Designing a minibinder against a retinoic acid-binding protein

The target was a cellular retinoic acid-binding protein 1-like sequence from acorn worms (Enteropneusta), possibly a single domain. Its site combined a helical region with neighbouring loops and strands. The binder was a helical miniprotein of 74 residues with a long tail. All structures and binding outcomes here were computed predictions, and none was measured.

Target sequence: MPNFAGTWMHVKSENFSEYLKANGLNFLLASMMSKASPTLEIHQTGDEFVIRTITTMKTREQQFTVGQAFEEVHWSGGTKQSIAIFEGDKLVIKSVVDPENNPVIERELIGEDETELMMTLRKGDVVAKRYFKKRD

Starting binder sequence: MSKLEKELFKEFEKLAPYFKDNPKLLSALYEEKEEAYKNGNIKKFLKAVKELKEEIKELKKKKKDDDFDFGFID

Modelled complex:
Amino acid sequence: MPNFAGTWMHVKSENFSEYLKANGLNFLLASMMSKASPTLEIHQTGDEFVIRTITTMKTREQQFTVGQAFEEVHWSGGTKQSIAIFEGDKLVIKSVVDPENNPVIERELIGEDETELMMTLRKGDVVAKRYFKKRD
Amino acid sequence: MSKLEKELFKEFEKLAPYFKDNPKLLSALYEEKEEAYKNGNIKKFLKAVKELKEEIKELKKKKKDDDFDFGFID
Repeated sequence: MPNFAGTWMHVKSENFSEYLKANGLNFLLASMMSKASPTLEIHQTGDEFVIRTITTMKTREQQFTVGQAFEEVHWSGGTKQSIAIFEGDKLVIKSVVDPENNPVIERELIGEDETELMMTLRKGDVVAKRYFKKRD
Repeated sequence: MSKLEKELFKEFEKLAPYFKDNPKLLSALYEEKEEAYKNGNIKKFLKAVKELKEEIKELKKKKKDDDFDFGFID
């Protein structure tokens, strides 16, 4: 099982504004938010995860066990059930209900020393990437 | 100042205060305004300003707005 634990600093994003717009954000807000450079703190014990996304404004926390449904809060205020699974070495988070019409978030370690984390964010045909480097 | 620019000034003044407690987002908002002027996209920008203003007003009416976050969507 890949070890995602650590503190990860944002390096760059690709197509993230388009991903946000595909999820229904106003294009001005999507452009504004696409300029954020968050820090990820990931705690992993076996198949149990805590992922914190840290910005200067707020820390968001996501807690789950692989294979078990968990509740997520949508940025616009709604809730939904999601599930995390491994597809090979990728940690994939998708909606329990109607996954084809909801976002899919993938995380994988890349680089020779596994010191880089790549997120792939999918909504319909729109694909975005976000790259992080391990602190230290 | 053109009629379009006067309307943008009014609508922007109504939108900007919603971001007063988010310096990074407020700075990004002013950057988008400057880009709109540079690129001649004032009409499109004005439309987006009006739409975002109304969207924020609707979101602030909901009881769970303490869970609402303009910061980051992963």

Initially, the binder's helices lay against target Phe27, Leu28, Leu29 and Met32, while its tail reached target Leu20, Lys58 and Arg60. Every mutation was made in the binder, and each mutant was compared with the parent sequence, meaning the best design so far.

Mutating phenylalanine 72 to glutamate left the ranking about the same. This tail position traded a backbone hydrogen bond with target Arg60 for packing against target Trp75, suggesting that the ring was dispensable. The parent sequence was kept.

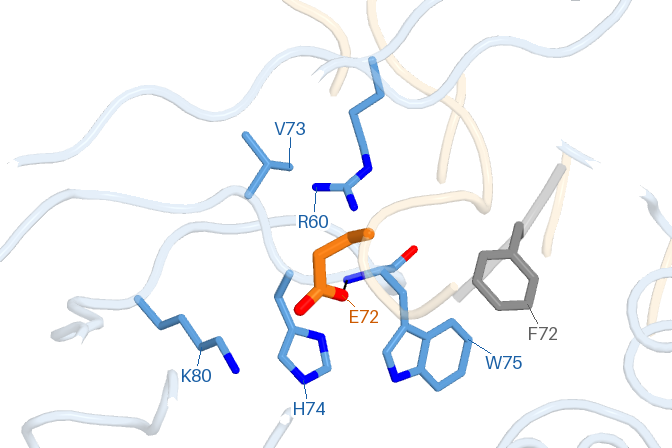
Phenylalanine 72 to glutamate near target Arg60 and Trp75, with the old side chain gray, the new one orange and target residues blue. Here and below, any dashes link polar atoms that lie close in one sampled model; the text goes by what most predictions agree on, which may be fewer bonds.

Glutamate 31 to lysine, in the second helix, also ranked level with the parent sequence and was set aside. The salt bridge to target Lys35 disappeared, though new ones in the tail may have compensated.

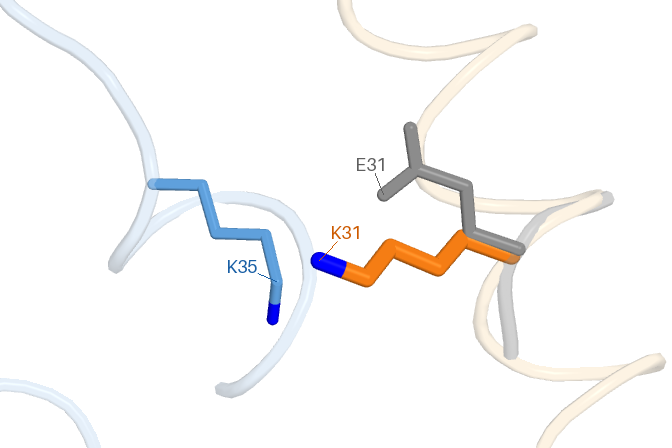
Glutamate 31 to lysine beside target Lys35.

With glutamate 31 to serine, the ranking again held steady, so the parent sequence stayed. Serine only grazed target Lys35. Since both reversing and removing the charge were tolerated, this salt bridge probably contributed little.

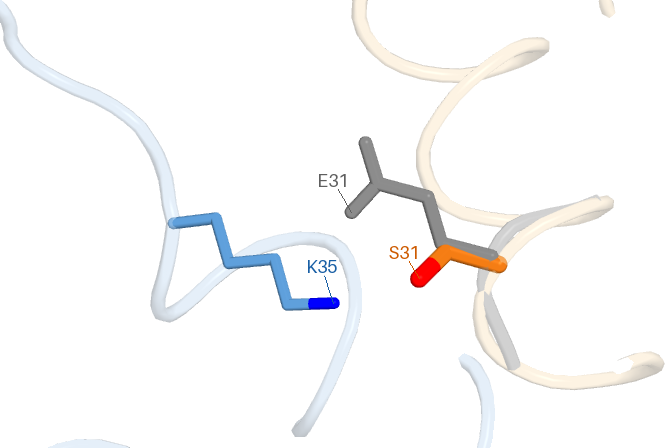
Glutamate 31 to serine beside target Lys35.

A mutant combining lysine 24 to glycine, alanine 48 to glycine and glycine 71 to serine ranked higher and became the parent sequence. Position 24, in the second helix, remained peripheral. In the third helix, Gly48 gave up alanine's packing on target Phe27 and backbone hydrogen bond to target Asn26. Ser71 in the tail gained a hydrogen bond to the backbone of target Val73. Elsewhere, binder Glu35 paired with target Lys35, and binder Glu51 with target Asn26. No single mutation could be credited.

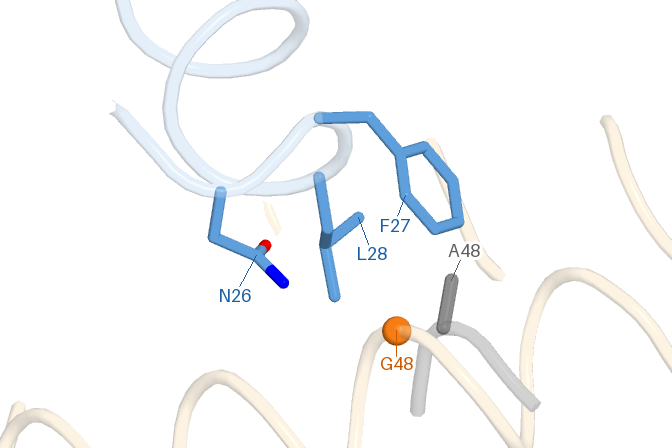
Alanine 48 to glycine near target Asn26, Phe27 and Leu28.

Aspartate 74 to serine made no appreciable difference to the ranking and was not retained. In these models, both versions of the terminal residue merely brushed target side chains such as Thr53, Arg60 and Arg107.

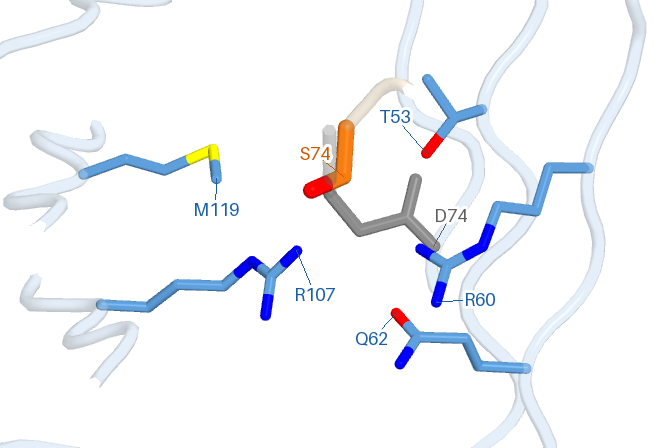
Aspartate 74 to serine near target Thr53, Arg60 and Arg107.

The modelled interface improved with glutamate 55 to glutamine, which was carried forward. Glutamate in the third helix had hardly reached target Asn26 and Trp75. Glutamine hydrogen-bonded to the backbone of target Gly24 and Asn26 and packed against Trp75. An amide can donate hydrogen bonds to backbone carbonyls, which a charged carboxylate cannot, and this plausibly explained the gain.

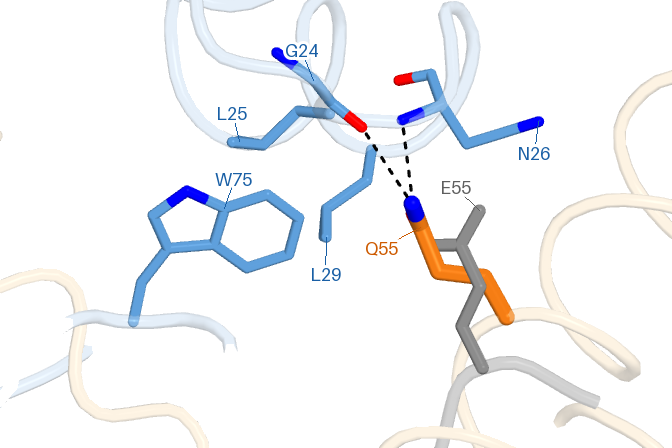
Glutamate 55 to glutamine near target Gly24, Asn26 and Trp75.

Together, phenylalanine 45 to isoleucine, glutamate 51 to arginine and isoleucine 73 to methionine ranked far lower and were discarded. In the third helix, position 45 switched from target Leu28 to Phe27, and position 51 stayed marginal. In the tail, Met73 kept target Leu20 and Leu25 and added Met33 and Trp75, but lost Phe16 and a backbone hydrogen bond to Arg60. The hydrogen bonds of binder Gln55 also vanished. The damage could not be assigned to one mutation.

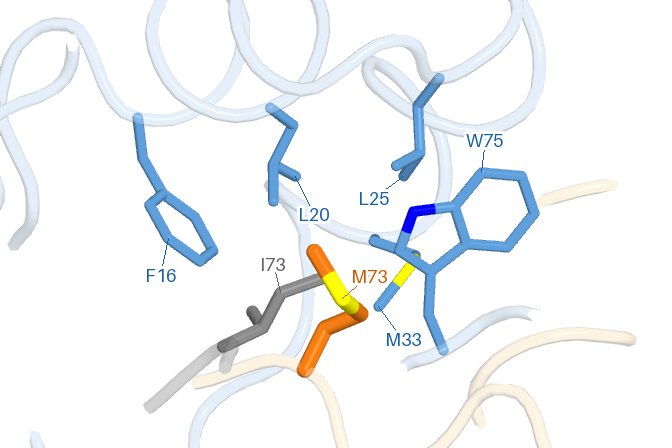
Isoleucine 73 to methionine among target Phe16, Leu20, Leu25, Met33 and Trp75.

Phenylalanine 72 to aspartate ranked about equally, leaving the parent sequence in place. The ring had rested on target Leu25 and Trp75, whereas aspartate lay against target Val73, His74 and Trp75. Even a short acid seemed acceptable here.

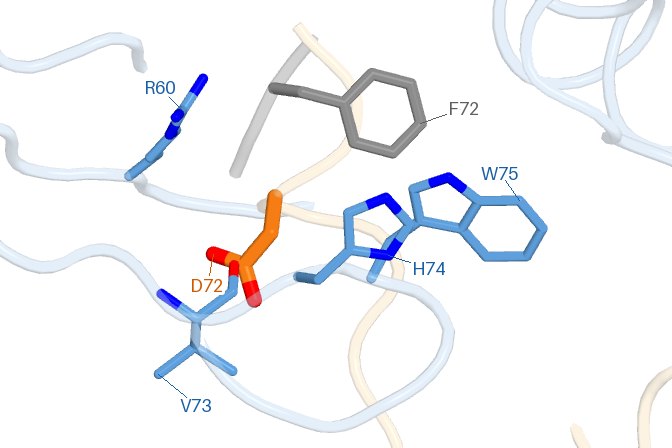
Phenylalanine 72 to aspartate near target Val73, His74 and Trp75.

The modelled interface deteriorated sharply with leucine 29 to glutamate, which was dropped. Leucine in the second helix had packed against target Met32, while glutamate scarcely met target Leu28. Binder Asn22 and Leu25 also lost interactions with target Met57. A charge was probably costly on this nonpolar surface.

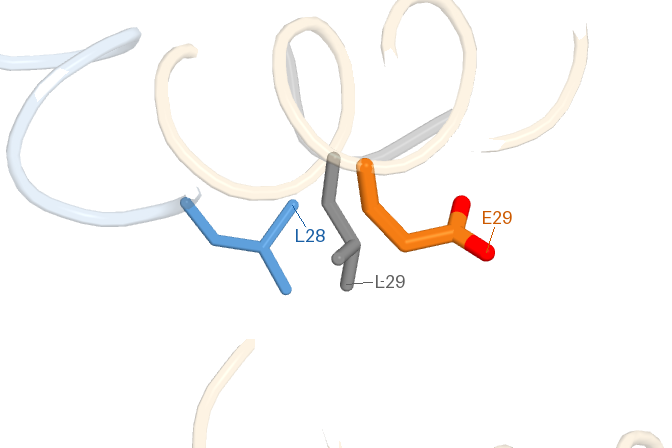
Leucine 29 to glutamate near target Leu28.

Aspartate 74 to leucine ranked better and entered the parent sequence. In this comparison, aspartate had formed a salt bridge with target Arg60 and a backbone hydrogen bond with target Arg130. Leucine instead nestled among target Phe16, Met33, Ala36, Thr55 and Met57, and binder Phe68, Asp69 and Ser71 gained contacts too. Because serine had not helped, the benefit likely came from filling a hydrophobic pocket, beyond simply removing a charge.

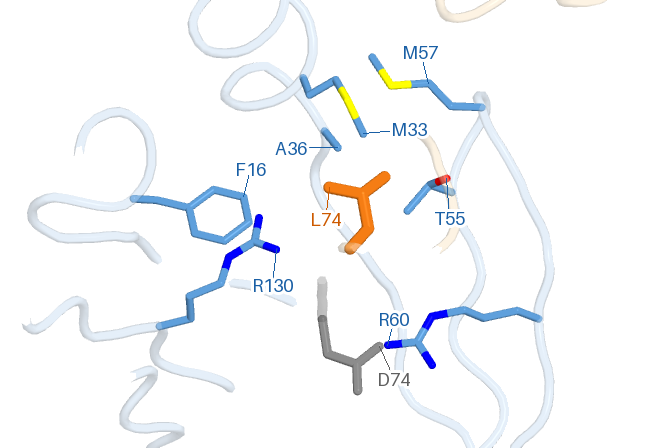
Aspartate 74 to leucine with target Phe16, Met33, Ala36, Thr55, Met57 and Arg60.

Phenylalanine 72 to glutamate, now on the Leu74 background, left the ranking essentially unchanged and was not adopted. Like the ring, glutamate packed on target Lys58, Val73 and Trp75. It added a salt bridge to Lys58 and replaced packing on target Arg60 with a backbone hydrogen bond, without net predicted benefit.

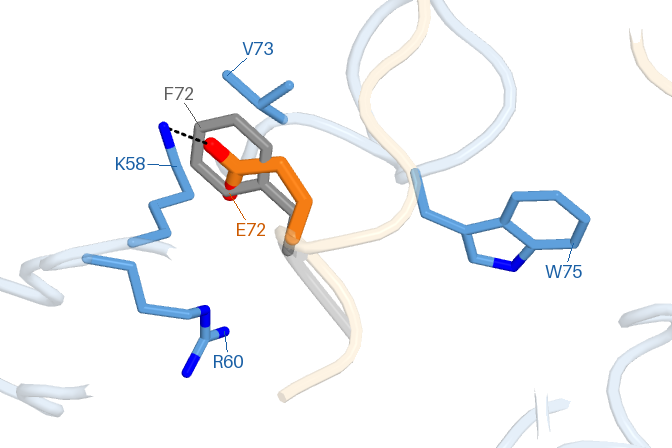
Phenylalanine 72 to glutamate among target Lys58, Arg60, Val73 and Trp75.

Lysine 63 to leucine ranked worse, and lysine was retained. Leucine, near the start of the tail, packed against target Gly77, which lysine had only skimmed. However, binder Phe68 lost target Ser76, and binder Asp69 and Ser71 lost hydrogen bonds to the target backbone. The local gain may have pulled the tail out of position.

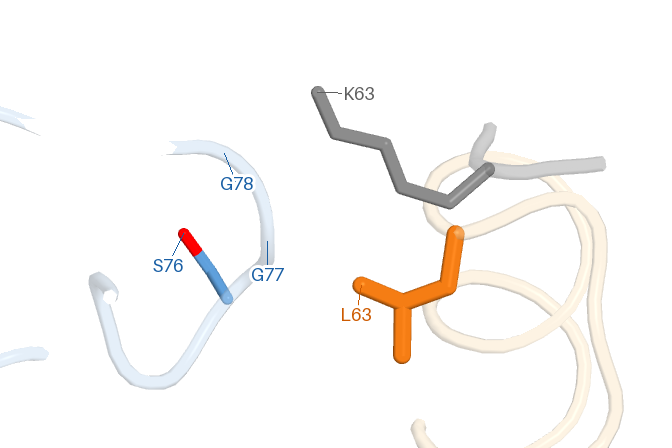
Lysine 63 to leucine near target Ser76, Gly77 and Gly78.

For lysine 50 to isoleucine, the ranking hardly moved and the parent sequence stood. Neither side chain at this third-helix position made lasting contact with the target.

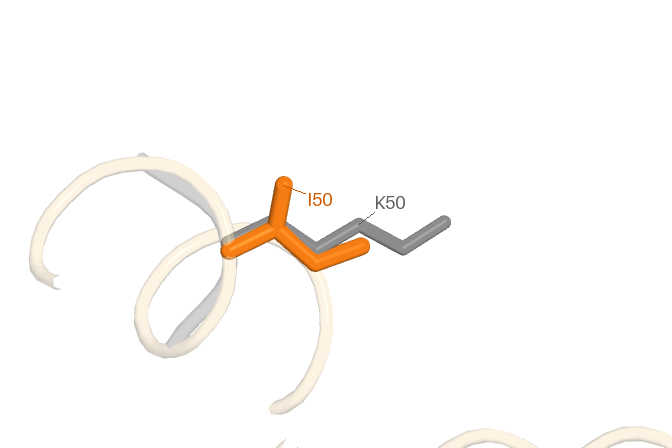
Lysine 50 to isoleucine, with no target residue close enough to draw.

Leucine 52 to tyrosine ranked much lower and was rejected. Leucine in the third helix had packed on target Asn26 and Leu29, whereas tyrosine contacted target Leu29 and Met32. Binder Glu32, Phe68 and Asp69 lost contacts as well, suggesting that the larger ring, with its polar hydroxyl, fitted poorly.

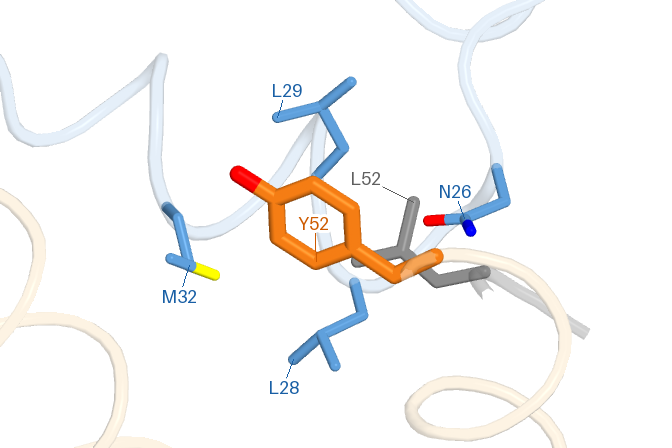
Leucine 52 to tyrosine among target Asn26, Leu28, Leu29 and Met32.

When phenylalanine 19 to threonine, glutamate 35 to leucine and phenylalanine 70 to tryptophan were combined, the modelled interface deteriorated greatly, and none was kept. Position 19, in the first helix, lost target Met32, and position 35, in the second, lost its salt bridge to target Lys35. Trp70 in the tail retained target Leu29 and Met33 but not Trp75. The binder shifted, and its Asn22 and Leu25 left target Met57. The individual effects could not be separated.

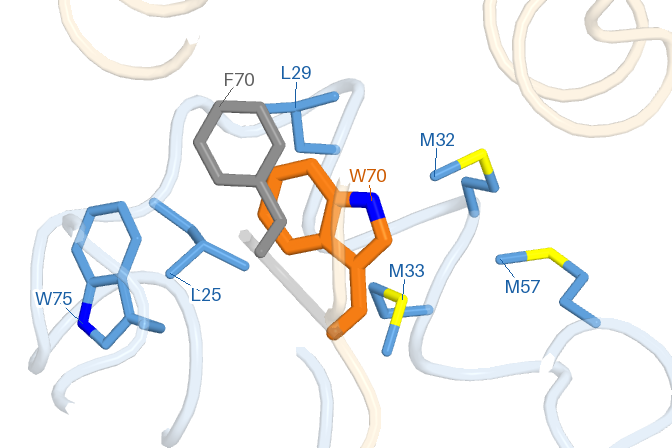
Phenylalanine 70 to tryptophan near target Leu29, Met33 and Trp75.

Valine 49 to alanine ranked alongside the parent sequence without replacing it. Both residues in the third helix sat at the fringe of target Leu28, so shrinking the side chain apparently sacrificed little.

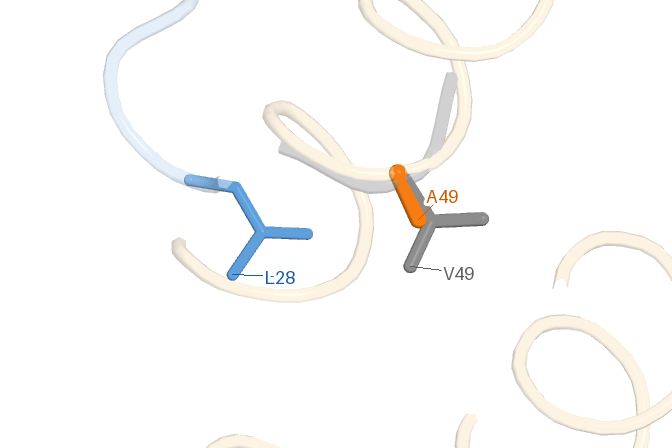
Valine 49 to alanine near target Leu28.

Leucine 25 to asparagine ranked far worse and was not carried forward. Leucine in the second helix had bridged target Met32 and Met57, but asparagine reached only Met32. The binder moved, and its Asn22 also lost target Met57. A polar amide was probably a poor partner for these methionines.

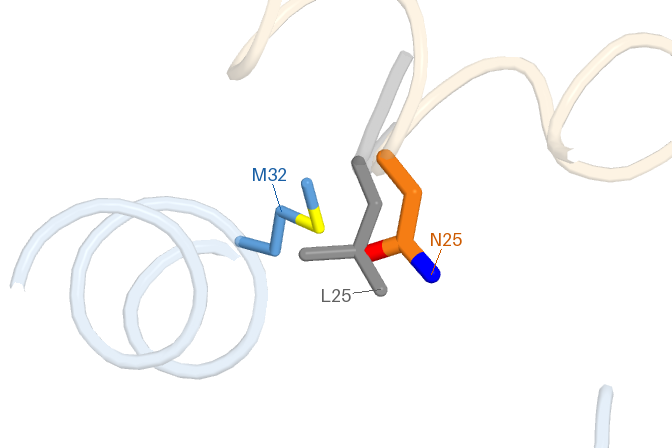
Leucine 25 to asparagine beside target Met32.

The best design overall carried lysine 24 to glycine, alanine 48 to glycine, glutamate 55 to glutamine, glycine 71 to serine and aspartate 74 to leucine. It ranked far higher than the start, with a confidently predicted interface.

Final binder sequence: MSKLEKELFKEFEKLAPYFKDNPGLLSALYEEKEEAYKNGNIKKFLKGVKELKEQIKELKKKKKDDDFDFSFIL

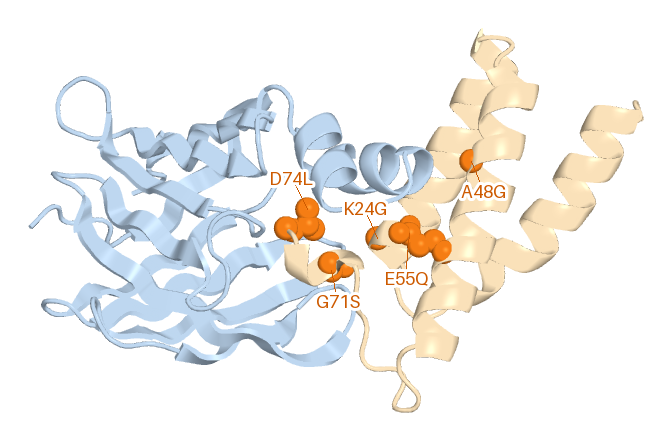
The final complex, with the target pale blue, the binder pale orange and side chains differing from the start as orange spheres.

For this target, the predictions favored aliphatic side chains at binder positions 25, 29 and 52, covering target Met32, Met57 and Leu29. They also favored leucine at binder position 74, in the pocket by target Phe16 and Met33, and a hydrogen-bond donor at binder position 55, facing the backbone of target Gly24 and Asn26. Binder Phe19, Phe45, Phe70 and Ile73 supplied further nonpolar packing, although none was tested alone.

Binder positions 31, 49, 50 and 72 tolerated the substitutions tried, and individual salt bridges seemed to matter less than hydrophobic fit. Within the binder, the predictions argued against a polar residue at 25, a charge at 29, a bulky ring at 52 and leucine at 63.